The surface this binder covers on an LTD domain-containing protein from Verrucomicrobiota combines a helical stretch, where a valine and a tryptophan lie among charged residues, with a neighboring strand and its nearby loops. The binder is an 83-residue miniprotein that meets it with two helices, the loop between them and a pair of strands. Every structure and outcome here is computed, and nothing comes from a binding experiment.

Target sequence: MAWQIQITRAKPNPAGKDKSHGYPIPEQLLGEWVDLKNVGDAAVNLSTLHLANAQFGPACQLRKEAQIYWNGPSSVILQPGESVRVHTGREVNAWRMPQEDRNGVHYNSYANRGSFVLNNECGDILSVWWQGQDQQWHREDAASYDPYPPEGQALQRSGDKLVPAYSYASR

Starting binder sequence: MKKTPEELLRDLGEALAELYISIKLGFMRTKDLNRVMNILNDAFPQIIESGDEELKKKAQEVAKSKGFKLYFYEDDFELEVID

Predicted complex (target, then binder):
């Protein structure tokens, strides 16, 4: 039996993010999120997990592949098939979230940031990490999305990428 | 009007107590979050629309007892954790 975490969805560009000009409202910060799912057959304590994104320079050159911005809480045991949404914003404002940003997962957790974390202009690289008994860091999963993700849309996992959920109908 | 001032203050206190515990734990189950949201989004508009300054003051006292500082604005409100 082994737990396994996958990054399954993300919303890096919530409505209004590009127009916030350094003064995001709580709904915008809470509208930026990443979903993690236990796709294994064993439970995992969320405190094992650390969520990171990348750091880019002005020309979108990669400066740091992973910068942790959320550490999982010890109070949650994530069962096989369960999911958690990690919001950039602060939990004290969680009651302001529209239904679309809080539903579709079993738990909502918070990085408690006052500013946006996920990159739009350069795209981003999301990764989940855990630390072994030998103090070594292990990358559990990673997924990236392209520059300029569409406003207000959740991205879905496809291979190593997170892409808009829409697709043309095929007959 | 759906609730008395006493009912509004009780609902507020119960929801804020749960929210405070959730903040200390760092998460909230989705169904618990939905329940807290329903209570707060029912109670706060009624308190604000009442125009009753004594009710607003009592709501602030209830919030303080649960670990929050509550601010009222013209047609909105804000919460801060006291810690």
């Amino acid at each position: 039996m082994a737990w396994q975490i996958q990054i399954t969805r993300a919303k890096p560009n919530p409505a209004g993010k590009d127009k916030s000009h350094g003064y995001p409202i709580p709904e915008q910060l809470l509208g930026e999120w990443v979903d993690l799912k236990n796709v294994g057959d064993a439970a995992v304590n969320l405190s094992t997990l650390h969520l990171a994104n990348a750091q880019f320079g002005p020309a979108c050159q990669l400066r740091k592949e992973a910068q942790i911005y959320w550490n999982g809480p010890s109070s949650v045991i994530l069962q096989p098939g369960e999911s958690v949404r990690v919001h950039t914003g602060r939990e004290v404002n969680a009651w302001r979230m529209p239904q679309e940003d809080r539903n579709g997962v079993h738990y909502n957790s918070y990085a408690n940031r006052g500013s946006f974390v996920l990159n739009n202009e350069c795209g981003d690289i999301l990764s989940v990490w855990w630390q072994g008994q030998d103090q070594q860091w292990h990358r559990e999963d990673a997924a990236s999305y392209d520059p300029y993700p569409p406003e207000g849309q959740a991205l879905q996992r496809s291979g190593d990428k997170l892409v808009p959920a829409y697709s043309y109908a095929s007959r | 009007m759906k609730k008395t001032p006493e009912e509004l203050l009780r609902d507020l206190g119960e929801a804020l107590a749960e929210l405070y515990i959730s903040i200390k734990l760092g998460f909230m189950r989705t169904k618990d979050l939905n329940r807290v949201m329903n209570i707060l989004n029912d109670a706060f508009p009624q308190i604000i629309e009442s125009g009753d300054e004594e009710l607003k003051k009592k709501a602030q006292e209830v919030a303080k007892s649960k670990g929050f500082k509550l601010y009222f604005y013209e047609d909105d409100f804000e919460l801060e954790v006291i810690d």

Each mutant carries replacements in the binder and is compared with the running best from which it is made, initially the starting design.

Leu19His, in the first helix, comes out far behind in the prediction. The leucine only grazes target Glu91, Val92 and Trp95, and the mutant cannot be placed reliably on the target. Such light contacts do not explain so large a drop.

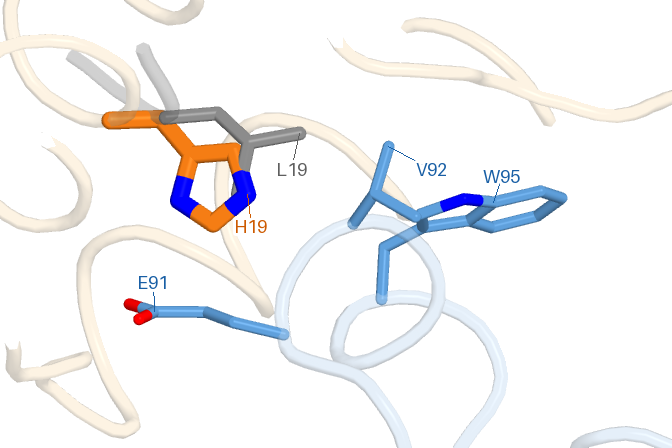
Leu19His laid onto the earlier design's pose, with the old side chain gray, the new one orange and target Glu91, Val92 and Trp95 blue. Only one of the repeated predictions is pictured each time, with dashes for its possible hydrogen bonds; some don't hold up in repeat predictions, and the text doesn't count them.

Asn34Ala/Leu79Ala is inferior by the score. Binder Asn34, in the second helix, hydrogen-bonds to target Arg102 and Asn103, while binder Leu79, in the second strand, brushes target Val92 and Trp95. The mutant's placement is uncertain. Losing the amide's hydrogen bonds is a plausible cost, but the two replacements cannot be judged separately.

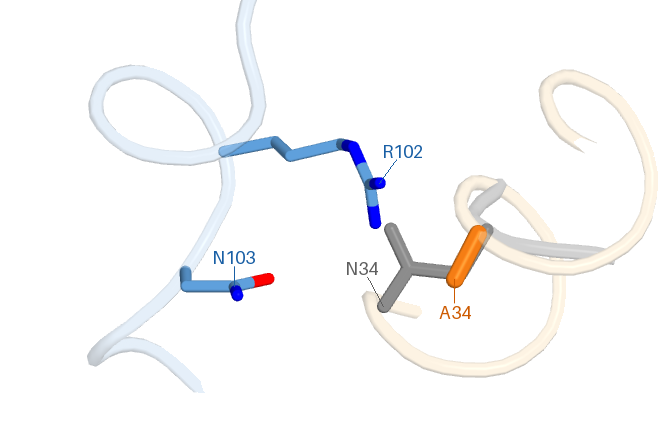
Asn34Ala beside target Arg102 and Asn103.

Met28Ala, in the loop between the helices, is far inferior by the score. The methionine makes a backbone-to-backbone hydrogen bond with target Asn108. Alanine could make the same bond, yet no dependable complex emerges, so that contact leaves the result unexplained.

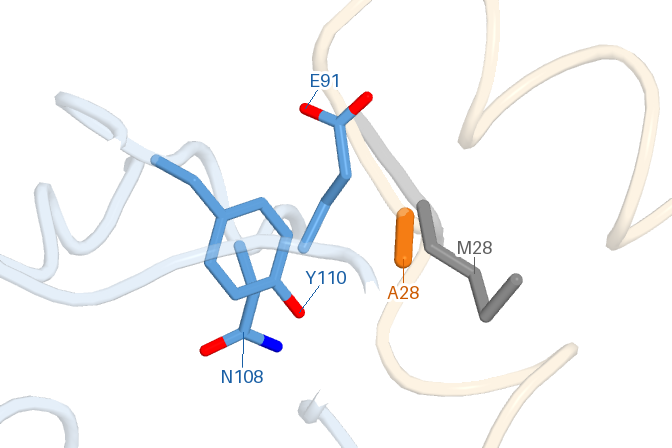
Met28Ala with target Glu91, Asn108 and Tyr110.

Thr30Trp/Val81Tyr comes out far behind in the prediction. Binder Thr30, at the start of the second helix, hydrogen-bonds to target Asn108 and the backbone of Val105 and His106. Binder Val81, in the second strand, rests against target Val92. The mutant finds no clear binding mode, perhaps because one or both rings are too bulky.

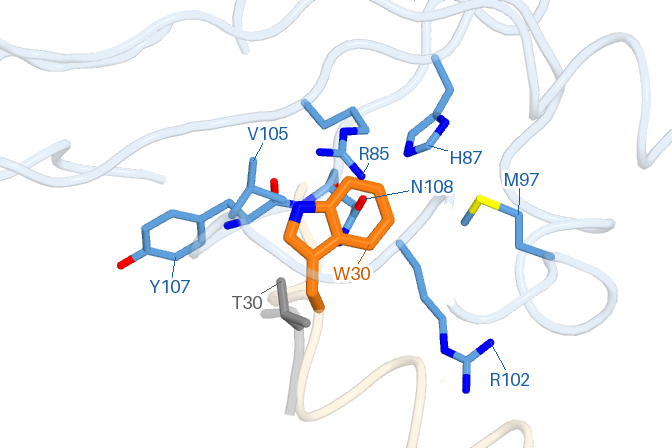
Thr30Trp laid onto the earlier design's pose, near target Arg102, Val105, Tyr107 and Asn108.

Thr30Ser is far inferior by the score, and its position on the target is unresolved. Serine keeps the hydroxyl but lacks threonine's methyl group. Since the threonine also leans on target Asn103, its branched shape may both fill space and orient the hydrogen bonds.

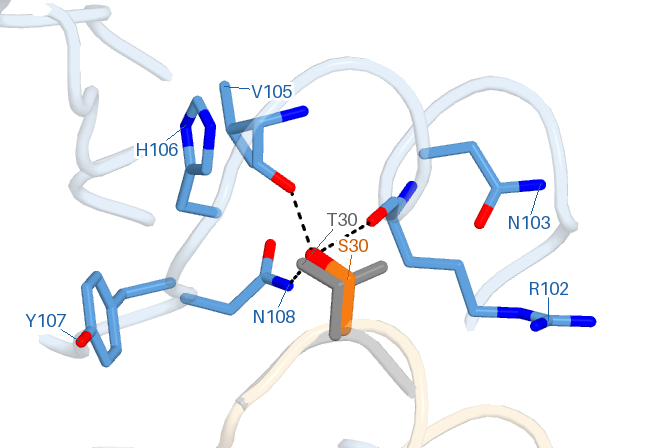
Thr30Ser among target Asn103, Val105, His106 and Asn108.

With Ile23Ala, the binder falls far behind in the prediction. This first-helix isoleucine lies against target Glu91 and Val92. The mutant has no trustworthy placement, and a lone methyl is probably too small to cover that patch.

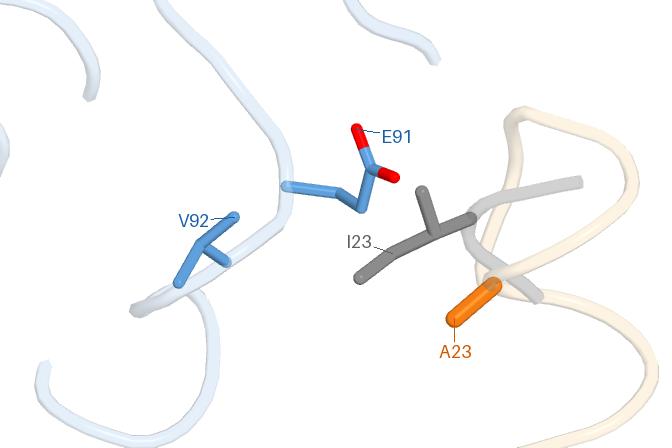
Ile23Ala facing target Glu91 and Val92.

Leu33Ser/Phe77Val comes out far ahead in the prediction and becomes the running best. In the second helix, the leucine sits against target Ala94, Arg102 and Asn108, whereas serine only skims Arg102 and Tyr110. In the second strand, valine preserves the phenylalanine's contact with target Trp95 and its backbone hydrogen bond to Arg96.

Elsewhere, binder Leu19 settles against target Glu91, binder Met37 reaches target Ala94, and binder Asn38 hydrogen-bonds to target Gln99, while binder Thr30 and Asn34 lose some packing. Smaller side chains may let the binder seat itself better, though neither replacement can be credited alone.

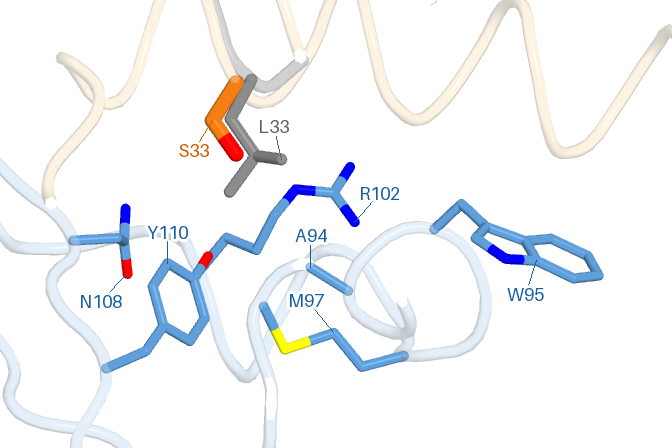
Leu33Ser with target Ala94, Arg102, Asn108 and Tyr110.

On this new background, Ile23Phe is far inferior by the score. Close packing against target Glu91 and Val92 gives way to glancing contact with Glu91 and Asn112, and binder Leu79 loses its hold on target Val92. Together with the alanine result, this suggests that the site needs isoleucine's size and shape.

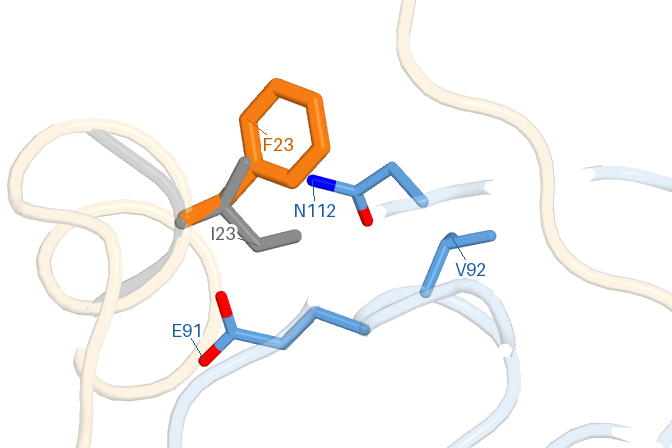
Ile23Phe near target Glu91, Val92 and Asn112.

Gly26Tyr/Val77Trp lands far behind in the prediction, without a reliable complex. The backbone of binder Gly26 hydrogen-bonds to target Ser109, and binder Val77 contacts target Trp95 and Arg96. The loop may need glycine's backbone freedom, the tryptophan may crowd its site, or both.

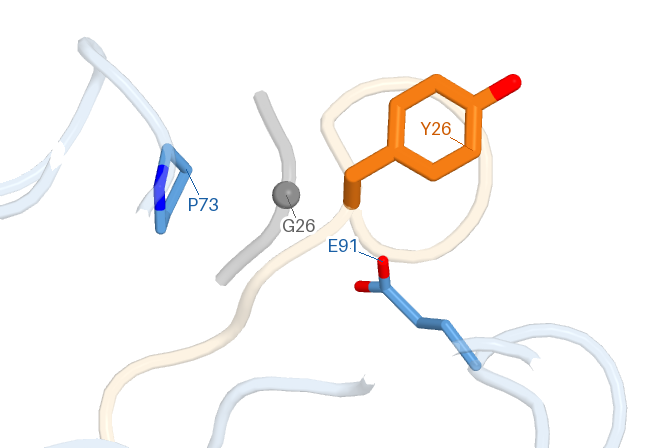
Gly26Tyr with target Pro73 and Glu91.

Asn41Lys, in the second helix, is superior by the score and joins the running best. The asparagine's hydrogen bond to the backbone of target Trp95 is exchanged for light contact along Trp95, Arg96, Met97 and Pro98. Binder Asn34 also gains packing against target Gln99. The benefit may be indirect, since the lysine's own contacts do not account for it.

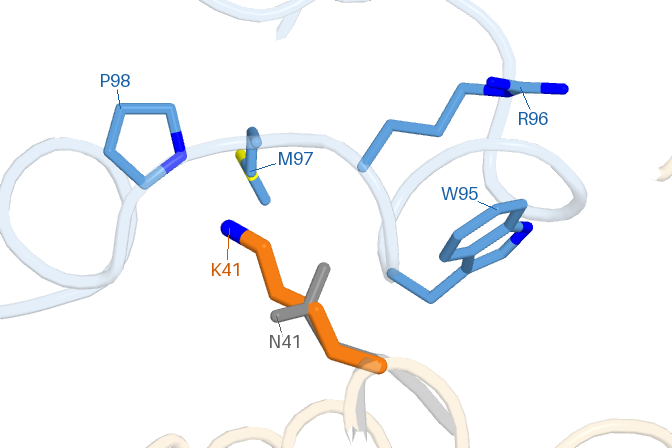
Asn41Lys alongside target Trp95, Arg96, Met97 and Pro98.

Met28Tyr/Asn38His is far inferior by the score. Tyrosine retains the loop's backbone bond with target Asn108, but histidine, in the second helix, gives up the asparagine's hydrogen bond to target Arg102 and finds no lasting partner. Binder Asn34 also slips off target Gln99. Those losses may matter, although removing the methionine could contribute too.

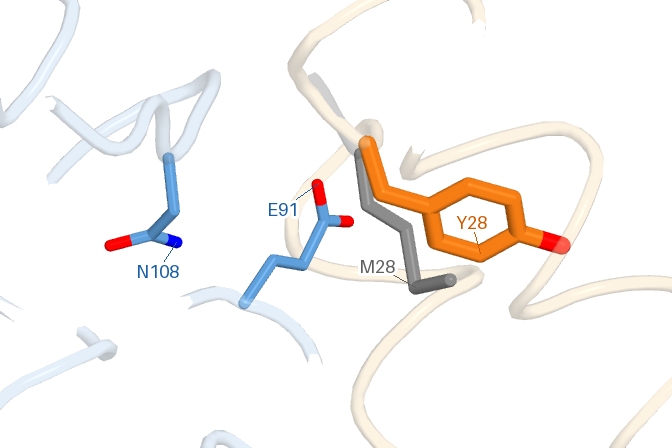
Met28Tyr beside target Glu91 and Asn108.

The prediction puts Phe44Gln/Asp76Leu far behind, with no settled binding mode. Binder Phe44, in the second helix, presses against target Trp95, and binder Asp76, in a loop, forms a salt bridge with target Arg96. Glutamine lacks the aromatic surface and leucine lacks the charge, so either could be responsible.

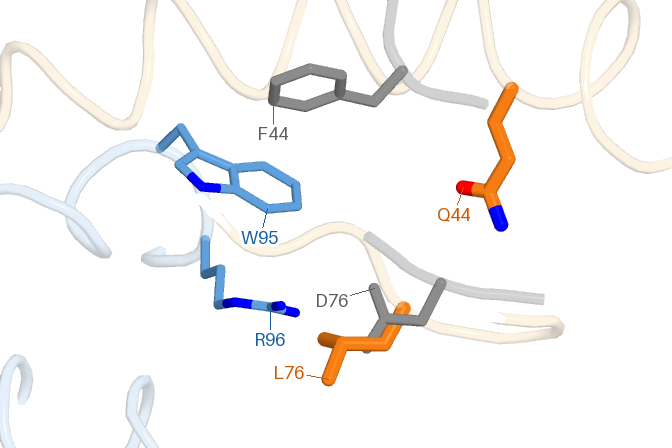
Phe44Gln/Asp76Leu laid onto the earlier design's pose, with target Trp95 and Arg96.

Glu78Val comes out about level in the prediction and is not kept. Both side chains at this second-strand position merely brush target Arg96. A negative charge near an arginine need not contribute much unless the two actually pair.

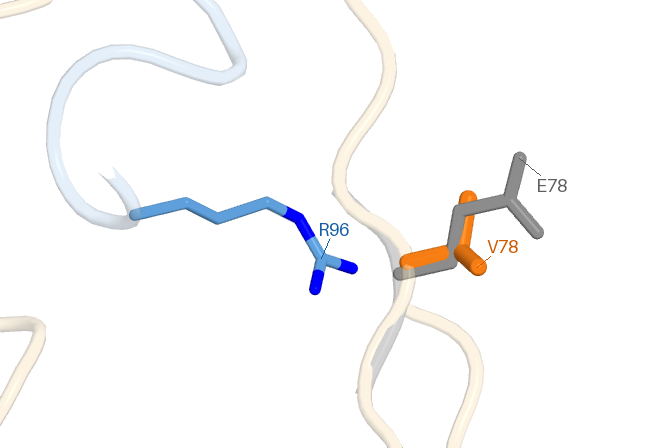
Glu78Val near target Arg96.

Lys41Trp is inferior by the score. Tryptophan packs against target Trp95, which the lysine only grazes, but binder Asn34 loses its packing with target Gln99. A closer local contact may come at the expense of fit farther along the helix.

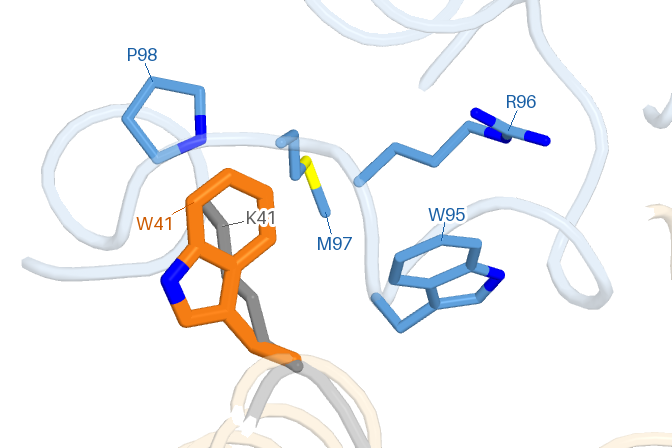
Lys41Trp with target Trp95, Arg96, Met97 and Pro98.

Phe44Ile/Leu79Tyr comes out far behind in the prediction. In the running best, binder Phe44 lies against target Trp95 and binder Leu79 against target Val92, but the mutant cannot be positioned with confidence. Isoleucine may cover the tryptophan less well than a flat ring does, or tyrosine may be too large beside the valine. The pair does not reveal which.

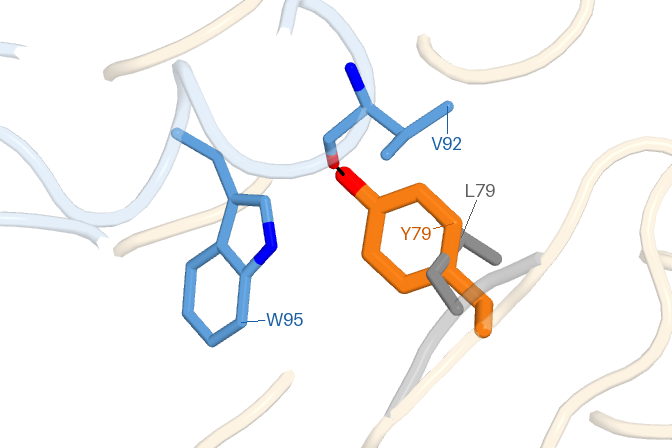
Leu79Tyr beside target Val92 and Trp95.

Leu19His, now made on the running best carrying Leu33Ser/Asn41Lys/Phe77Val, comes out ahead in the prediction and is kept. Leucine here rests on target Glu91. Histidine keeps that contact, adds packing against target Val92 and hydrogen-bonds to its backbone. The same replacement falls far behind in the starting design, so the intervening changes may have positioned the helix where the imidazole can find a partner.

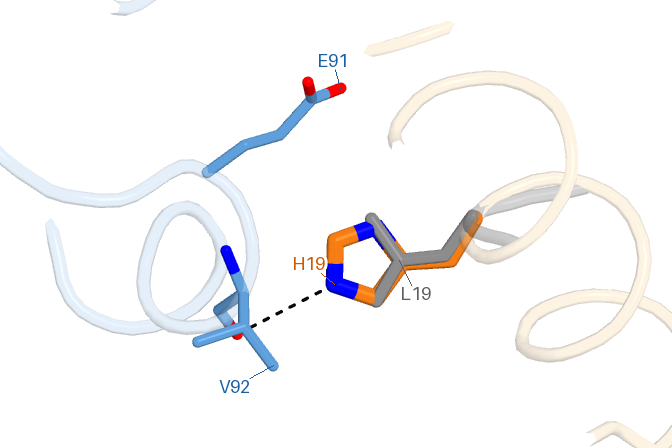
Leu19His with target Glu91 and Val92.

Met37Ile, in the second helix, is inferior by the score. Both side chains nestle against target Ala94, Trp95 and Arg102, and binder Lys41 even gains a hydrogen bond to the backbone of target Trp95. The contacts therefore do not explain the decline. Flexible methionine may simply suit this spot better than a branched side chain, which is also less favorable in a helix.

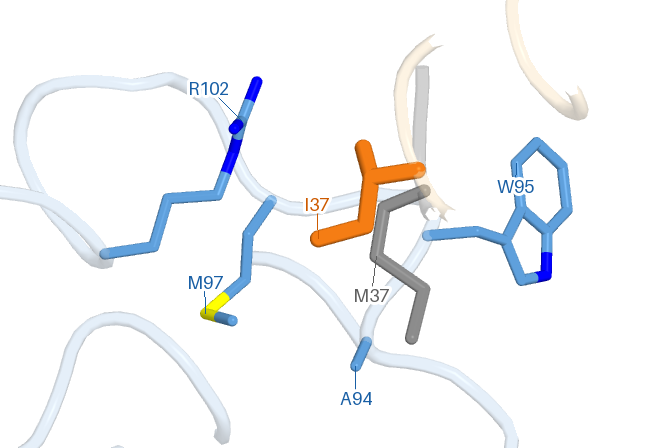
Met37Ile among target Ala94, Trp95, Met97 and Arg102.

Asn34Lys comes out behind in the prediction. The asparagine leans on target Gln99 and hydrogen-bonds to Arg102 and Asn103, whereas lysine only grazes Arg102. Binder Met37 also loses its packing against that arginine. The missing hydrogen bonds are a likely cost, and repulsion between the two positive charges may add to it.

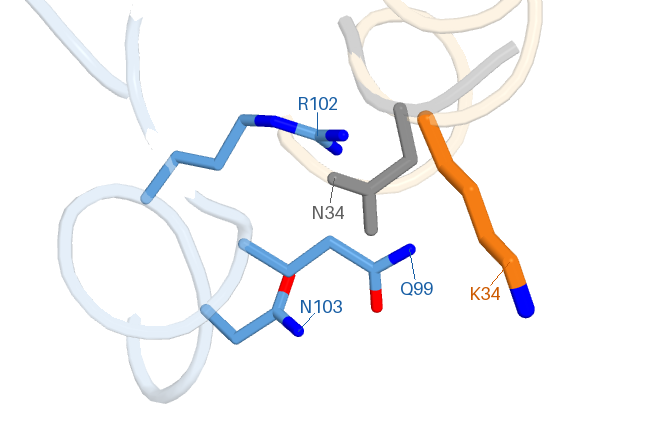
Asn34Lys near target Gln99, Arg102 and Asn103.

The best design overall carries Leu19His/Leu33Ser/Asn41Lys/Phe77Val. It is far superior to the starting design by the score, and its interface is predicted with confidence.

Final binder sequence: MKKTPEELLRDLGEALAEHYISIKLGFMRTKDSNRVMNILKDAFPQIIESGDEELKKKAQEVAKSKGFKLYFYEDDVELEVID

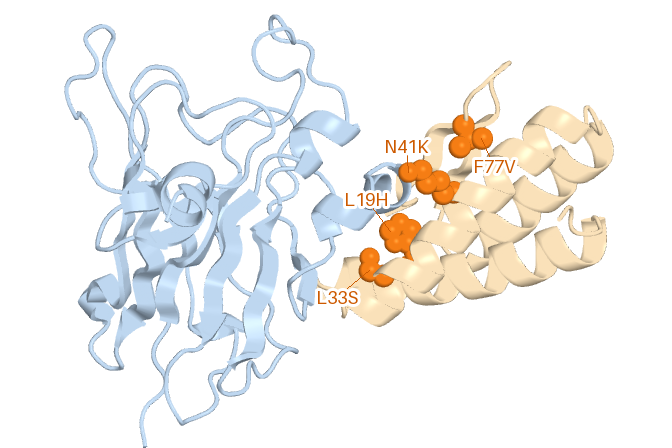
The whole final complex, with the target pale blue, the binder pale orange and the side chains of Leu19His/Leu33Ser/Asn41Lys/Phe77Val as orange spheres.

The predictions favor a binder that covers target Val92 and Trp95 with well-fitted, mostly nonpolar side chains. Binder Ile23, Phe68, Leu79 and Val81 surround the valine, while Met37, Leu40, Phe44 and Val77 meet the tryptophan. Binder position 23 does best with a medium-sized aliphatic residue, and position 37 with methionine rather than isoleucine. The smaller Ser33 and Val77 are favored as a pair, lysine is preferred at position 41, and His19 is favored once those three are in place.

Around this core, the predicted interface relies on hydrogen bonds and a charge pair. Binder Gly26, Met28 and Thr30 fasten onto the target's strand and adjoining loop, with methionine and threonine each preferred to a smaller substitute. The neutral amides of binder Asn34 and Asn38 engage target Gln99, Arg102 and Asn103, and binder Asp76 pairs with target Arg96. The predictions argue against placing a positive charge at binder position 34, shrinking positions 23, 28 or 30, and adding large aromatic rings to the interface, since every mutant that introduces phenylalanine, tyrosine or tryptophan comes out behind, whether that replacement is made alone or alongside another.